# Mutating a nanobody against an SseB N-terminal domain protein

The target is an SseB protein N-terminal domain-containing protein from Streptosporangiaceae.

Target sequence: MSDIPLFVPIRIGASFLSLRLFRTPSGTRTAVAFSSSARLAEVLGAEQPWTRISEPGLRGLLQDLGVVGVVVDPTVTPVQRVA

Starting nanobody, numbered sequentially: QVQLVESGGGLVQPGGSLRLSCAASGFTIDDYLMAWFRQAPGKEREGVSWLIIKYGMTTYVDSVKDRFTISRHNANNTVYLQMNMLKPEDTAIYYCAALGRSKRPGVIYGFDYWGQGTQVTVSS

In silico complex, binder last:
Amino acid sequence: MSDIPLFVPIRIGASFLSLRLFRTPSGTRTAVAFSSSARLAEVLGAEQPWTRISEPGLRGLLQDLGVVGVVVDPTVTPVQRVA
Amino acid sequence: QVQLVESGGGLVQPGGSLRLSCAASGFTIDDYLMAWFRQAPGKEREGVSWLIIKYGMTTYVDSVKDRFTISRHNANNTVYLQMNMLKPEDTAIYYCAALGRSKRPGVIYGFDYWGQGTQVTVSS
Repeated sequence: MSDIPLFVPIRIGASFLSLRLFRTPSGTRTAVAFSSSARLAEVLGAEQPWTRISEPGLRGLLQDLGVVGVVVDPTVTPVQRVA
Repeated sequence: QVQLVESGGGLVQPGGSLRLSCAASGFTIDDYLMAWFRQAPGKEREGVSWLIIKYGMTTYVDSVKDRFTISRHNANNTVYLQMNMLKPEDTAIYYCAALGRSKRPGVIYGFDYWGQGTQVTVSS
């Protein structure tokens, strides 16, 4: 039942995988998620690796990382990769 | 006593399908990043697909997106790679790997455990 997956930017190396986080103007870390990989590519670039995750999975991951915020489908003008 | 044992490889015609299995023993896959890698003759080993079960995260290298699906079966402590629409370029030895979790911010890694590999050959 869940649904529509979310797409989140990641960093992949030979022996690691991590979530790409952004900072708000106050310095707080935030995640960014997209409703499609096409929208992710428009905002973050076609070369940005991403992963597919359910909303409950993302909430669990963010809790474990201590990340408070998430922005879904930032507009064409989120201040770069900010949050 | 950690073991990863791959199976399901073989010879298949282009356009065909295969399902690889990776049976894990000595640990539960729930706590690991489980991955498939492959190595074609004369090439470097490359990542194919990654699964972190705890978060339901799946990732694929671009060349196999929409053709390969990584999944798991907890009762058997087994990870699968369903490979559809196979091409000659998919010919390689496929390896299962497991990386342990880290609590460090935003990063997951640990020891590399590798299976011995299973050969996949796509040829008419």

All structures and binding effects described here are computed rather than measured.

## Design 1: Ile108Met

Binder Ile108, in the CDR3 loop, makes a backbone hydrogen bond with target Leu17. Does Ile108Met weaken binding?

Prediction: No, binding looks unaffected. Methionine lies against target Leu17, Ser18, Leu61 and Leu65, but losing the backbone bond may cancel that gain. The starting nanobody remains the baseline.

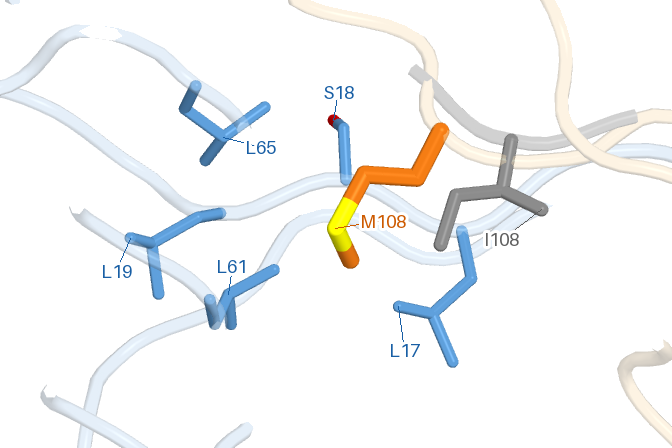
Ile108Met near target Leu17, Ser18, Leu61 and Leu65, with the old side chain gray, the new one orange and target residues blue. Here and below, any dashes link polar atoms that lie close in one sampled model; the description keeps to bonds found in a majority of the models.

## Design 2: Ile108Thr + Tyr109Phe + Phe111Ile

Binder Ile108 bonds to target Leu17, Tyr109 grazes target Ser15 and Phe16, and Phe111 has no stable contact. Is it true that Ile108Thr + Tyr109Phe + Phe111Ile would leave binding unaffected?

Prediction: No, binding would rise sharply, making this the baseline. Thr108 hydrogen-bonds to target Ser18 and Leu19, while Phe109 and Ile111 pair backbones with target Leu17 and Ser15. Phe109 also meets target Leu61. CDR3 probably fits better along the target strand, though no single mutation can take the credit.

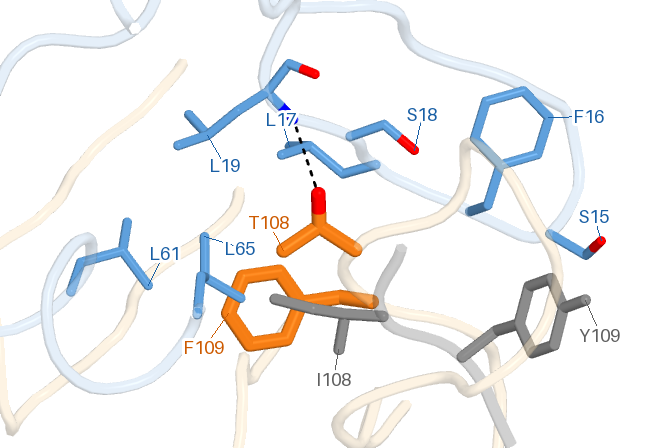
Ile108Thr and Tyr109Phe beside target Ser15 through Leu19, Leu61 and Leu65.

## Design 3: Gly100Ala

Binder Gly100, in CDR3, makes no lasting target contact. Suppose someone swaps in Gly100Ala: is that an upgrade for binding?

Prediction: No, a downgrade, so glycine stays. Alanine adds no contact of its own, and binder Arg101 loses its hydrogen bond to target Asp64. The loop may need glycine's flexibility.

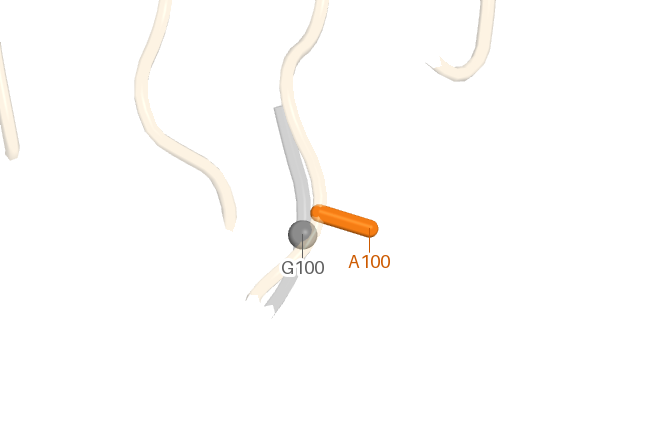
Gly100Ala, with no target residue close enough to draw.

## Design 4: Val107Thr

Binder Val107 rests against target Phe16. Could Val107Thr cost the binder some grip?

Prediction: No, the grip stays about as before, and the baseline stands. Threonine pairs backbones with target Leu19 and touches target Leu21 and Leu65. Binder Gly106 loses its bonds to target Arg11 and Ser18, perhaps evening the trade.

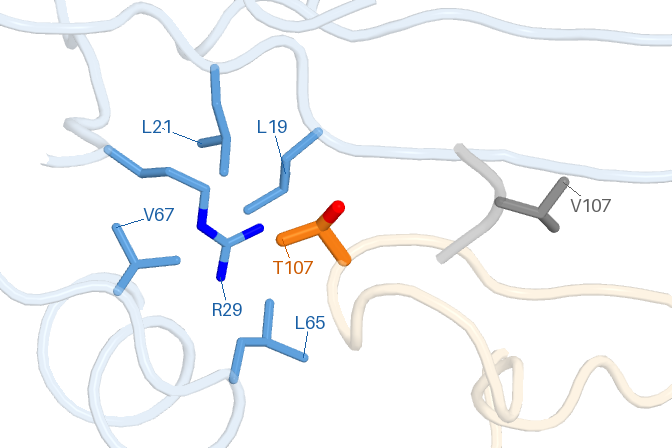
Val107Thr near target Leu19, Leu21 and Leu65, with the old binder overlaid on the new pose.

## Design 5: Lys103Pro

Binder Lys103, in CDR3, has no regular partner on the target. What happens to binding with Lys103Pro?

Prediction: Binding probably deteriorates, so lysine stays. Proline has no partner either. It may constrain the loop unfavorably, but the contacts do not explain the result.

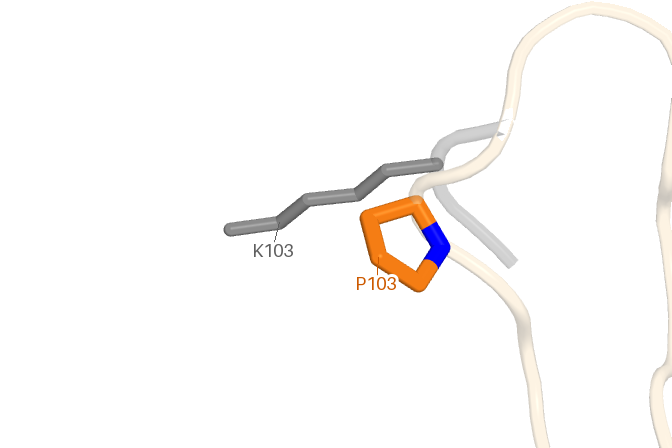
Lys103Pro, with no target residue within drawing range.

## Design 6: Lys54Tyr

Binder Lys54, in CDR2, forms a salt bridge with Asp64 on a target helix. If the binder carried Lys54Tyr, would binding get stronger?

Prediction: No, it would weaken greatly, and the baseline holds. Tyrosine makes no stable contact, and binder Tyr55 also loses its hydrogen bond to target Asp64. That acidic residue appears to need a positive partner in CDR2.

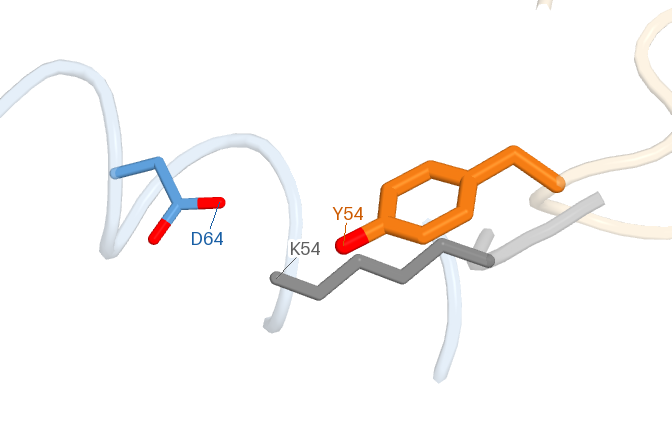
Lys54Tyr beside target Asp64.

## Design 7: Arg101Leu

Binder Arg101, in CDR3, touches target Asp64 and Leu65 and hydrogen-bonds to the former's backbone. Does Arg101Leu weaken binding?

Prediction: Yes, it does, so arginine stays. Leucine retains only the packing against target Asp64. It probably lacks the reach and polarity that suit this end of the helix.

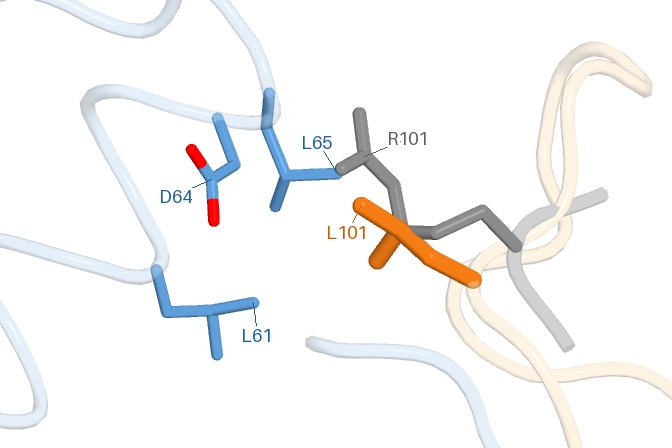
Arg101Leu near target Leu61, Asp64 and Leu65.

## Design 8: Tyr55Ser + Thr59Ser

In CDR2, Tyr55 covers target Ile53, Gly57, Gly60 and Leu61 and hydrogen-bonds to target Asp64, while Thr59 bonds to target Thr51. Is it true that Tyr55Ser + Thr59Ser would leave binding unaffected?

Prediction: No, binding would drop steeply, so neither is kept. The pose shifts, Ser55 loses hold of the target, and binder Lys54's salt bridge breaks. Since Ser59 still bonds to target Thr51, the missing ring is the likelier cause, though it is not tested alone.

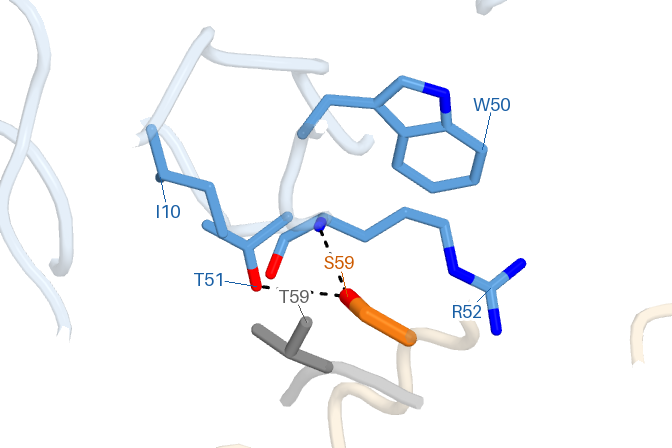
Thr59Ser near target Ile10, Trp50, Thr51 and Arg52.

## Design 9: Arg101Glu + Arg104Ser + Gly106Ala

In CDR3, Arg101 contacts target Asp64 and Leu65, Arg104 brushes target Ser15, and Gly106's backbone bonds to target Arg11 and Ser18. Suppose someone swaps in Arg101Glu + Arg104Ser + Gly106Ala: is that an upgrade?

Prediction: No, a downgrade, and the baseline stands. The new residues make glancing contact at most, and binder Lys54 and Tyr55 lose their bonds to target Asp64. Glutamate may repel that aspartate, but the mutations' effects cannot be separated.

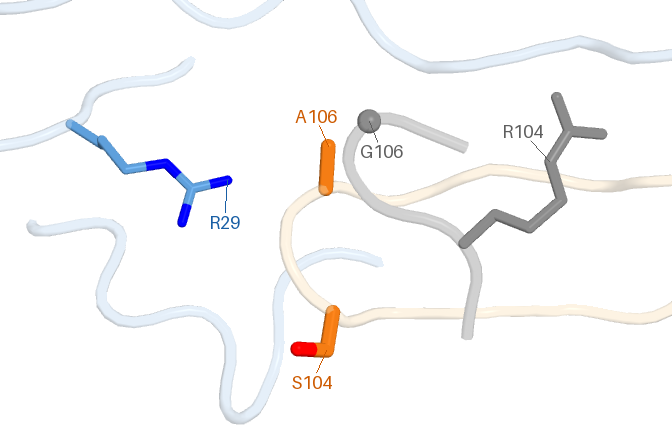
Gly106Ala and Arg104Ser with target Arg29, the old binder overlaid on the new pose.

## Design 10: Trp50Ile + Thr58Ser + Thr59Leu

Binder Trp50 lies against target Ile12 and Leu17, Thr58 pairs backbones with target Arg52, and both Thr58 and Thr59 bond to target Thr51. Could Trp50Ile + Thr58Ser + Thr59Leu cost some grip?

Prediction: Yes, the grip loosens drastically, and none is kept. No reliable binding arrangement emerges, so new contacts are unknown. Removing a broad ring and a hydrogen-bonding hydroxyl plausibly undermines CDR2's fit to the target strands.

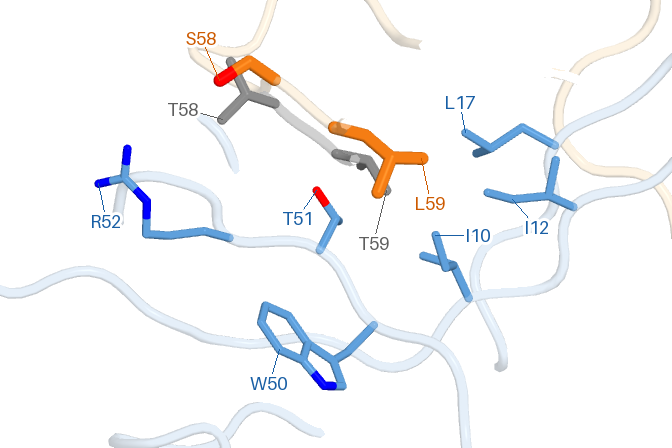
Thr59Leu and Thr58Ser with target Ile10, Trp50, Thr51 and Arg52.

## Design 11: Phe109Lys + Ile111His

Binder Phe109 and Ile111 pair backbones with target Leu17 and Ser15, and Phe109 touches target Leu61. What happens to binding with Phe109Lys + Ile111His?

Prediction: Binding probably deteriorates severely, so the baseline holds. Both positions disengage and the binder shifts. These more polar side chains may suit the greasy surface too poorly to keep the backbone aligned.

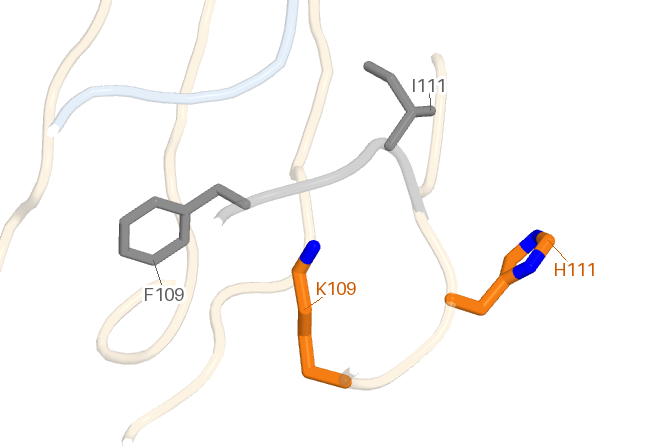
Phe109Lys and Ile111His, with the old binder overlaid on the new pose and no target residue close enough to draw.

## Design 12: Ile52Leu

Binder Ile52, in CDR2, makes no consistent target contact. If the binder carried Ile52Leu, would binding get stronger?

Prediction: Yes, it would, and this becomes the baseline. Leucine reaches target Leu61, although binder Phe109 gives up that contact. Branching farther from the backbone probably fits this hydrophobic spot better.

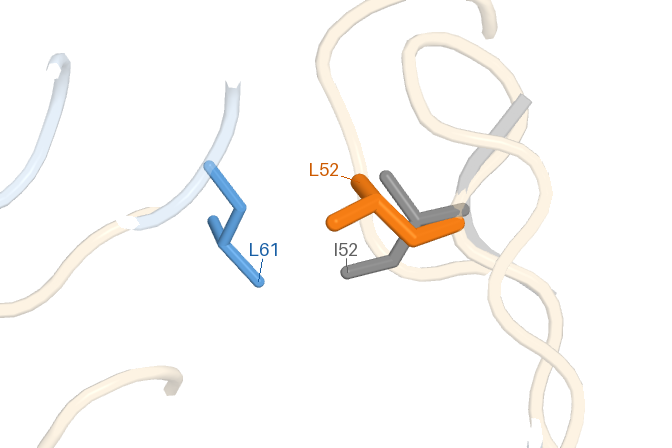
Ile52Leu beside target Leu61.

## Design 13: Leu33Phe + Trp50Arg + Arg101Asn

Binder Leu33, in CDR1, touches target Leu17, binder Trp50 covers target Ile12 and Leu17, and Arg101 meets target Leu65. Does Leu33Phe + Trp50Arg + Arg101Asn weaken binding?

Prediction: Yes, greatly, so none is kept. The binder cannot be placed with confidence. A charge facing the hydrophobic patch is a plausible cause, though the other mutations may contribute.

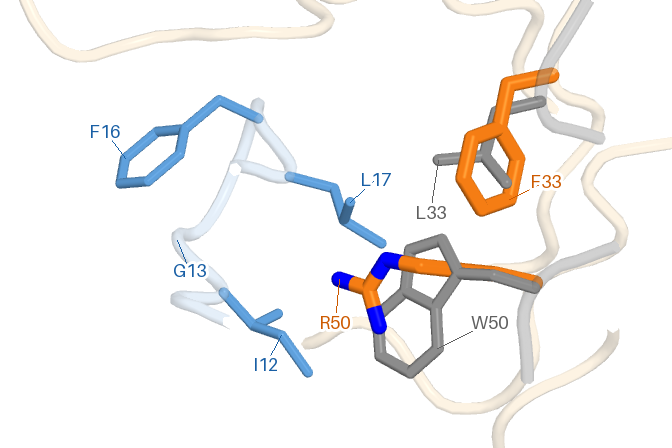
Trp50Arg and Leu33Phe with target Ile12, Gly13, Phe16 and Leu17.

## Design 14: Tyr55Arg + Gly106Gln

Binder Tyr55 lies along the helix, bonding to target Gly60 and Asp64, while Gly106 bonds to target Arg11 and Ser18. Is it true that Tyr55Arg + Gly106Gln would leave binding unaffected?

Prediction: Yes, essentially unaffected, and the baseline stands. Gln106 preserves the backbone bonds. Arg55 covers target Gly57, Gly60 and Leu61 and takes over the salt bridge from binder Lys54, suggesting that a long side chain with a polar tip can replace the ring.

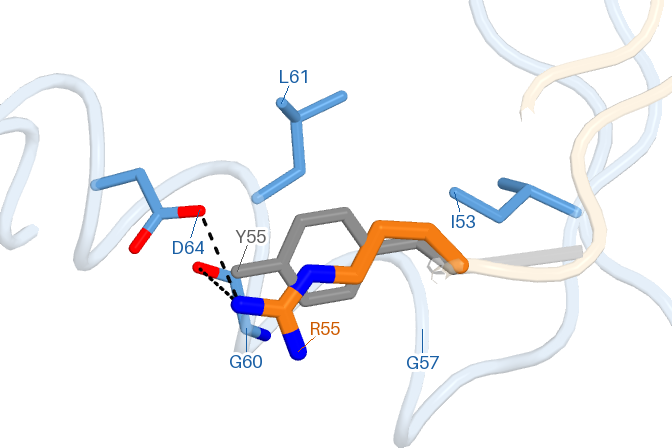
Tyr55Arg near target Gly57, Gly60, Leu61 and Asp64.

## Design 15: Thr59Ser + Thr108Phe

Binder Thr59 hydrogen-bonds to target Thr51, and Thr108 to target Ser18 and Leu19. Suppose someone swaps in Thr59Ser + Thr108Phe: is that an upgrade?

Prediction: No, a large downgrade, so both threonines stay. Ser59 bonds to the backbone of target Trp50 instead, while Phe108 touches target Ser18, Leu19 and Leu65 without hydrogen bonds. Lost polar pairing at either position could be responsible.

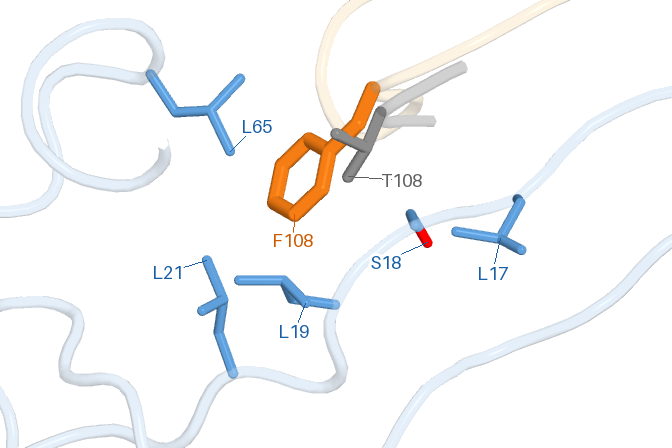
Thr108Phe near target Ser18, Leu19 and Leu65.

## Design 16: Val107Thr + Gly110Glu

Binder Val107 rests against target Phe16, and Gly110 skims target Ser15 and Phe16. Could Val107Thr + Gly110Glu cost some grip?

Prediction: No, the grip tightens, and both join the baseline. Thr107 bonds to target Leu19's backbone through its own backbone and hydroxyl, and touches target Leu21 and Leu65. Glu110 still only skims the surface. Firmer strand pairing may explain the gain, but Val107Thr alone is neutral in design 4, so Glu110 or the newer baseline probably matters too.

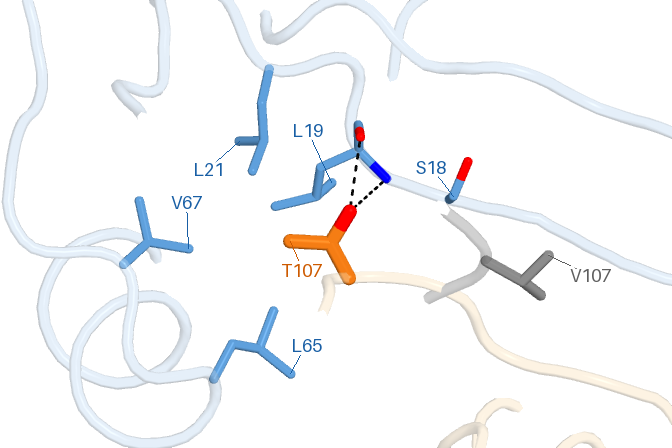
Val107Thr near target Ser18, Leu19, Leu21 and Leu65, with the old binder overlaid on the new pose.

## What does this target want from a binder?

Design 16 is the best overall and is predicted to bind far better than the start. It carries Ile52Leu + Val107Thr + Ile108Thr + Tyr109Phe + Gly110Glu + Phe111Ile.

Final sequence: QVQLVESGGGLVQPGGSLRLSCAASGFTIDDYLMAWFRQAPGKEREGVSWLLIKYGMTTYVDSVKDRFTISRHNANNTVYLQMNMLKPEDTAIYYCAALGRSKRPGTTFEIDYWGQGTQVTVSS

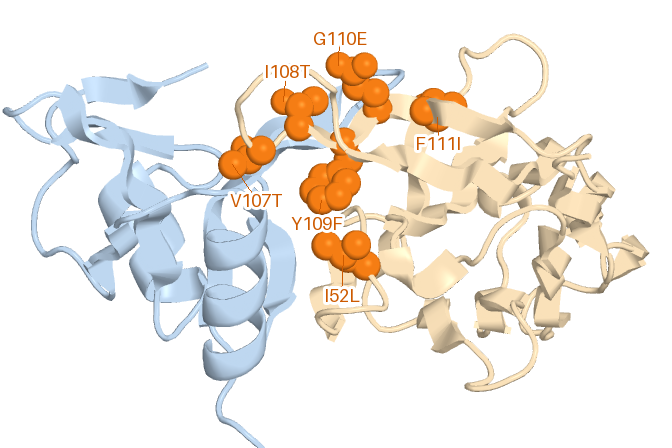
The whole final complex, with the target pale blue, the binder pale orange and side chains that differ from the start as orange spheres.

The predictions favor a CDR3 whose backbone pairs along target Ser15 through Leu19, with threonines at binder positions 107 and 108 and hydrophobic residues at 109 and 111. They also favor keeping binder Leu33 and Trp50 on the patch around target Leu17, and binder Thr58 and Thr59 beside target Thr51 and Arg52.

Against the target helix, they favor binder Leu52, a long hydrogen-bonding side chain such as tyrosine or arginine at 55, arginine at 101, and a positive CDR2 charge facing target Asp64.

They disfavor removing that charge, or placing alanine at binder position 100 or proline at 103. Less certainly, because the evidence comes from combined mutations, they argue against replacing binder Trp50, shrinking Tyr55 or Thr59, putting a ring at 108, or making 109 and 111 polar.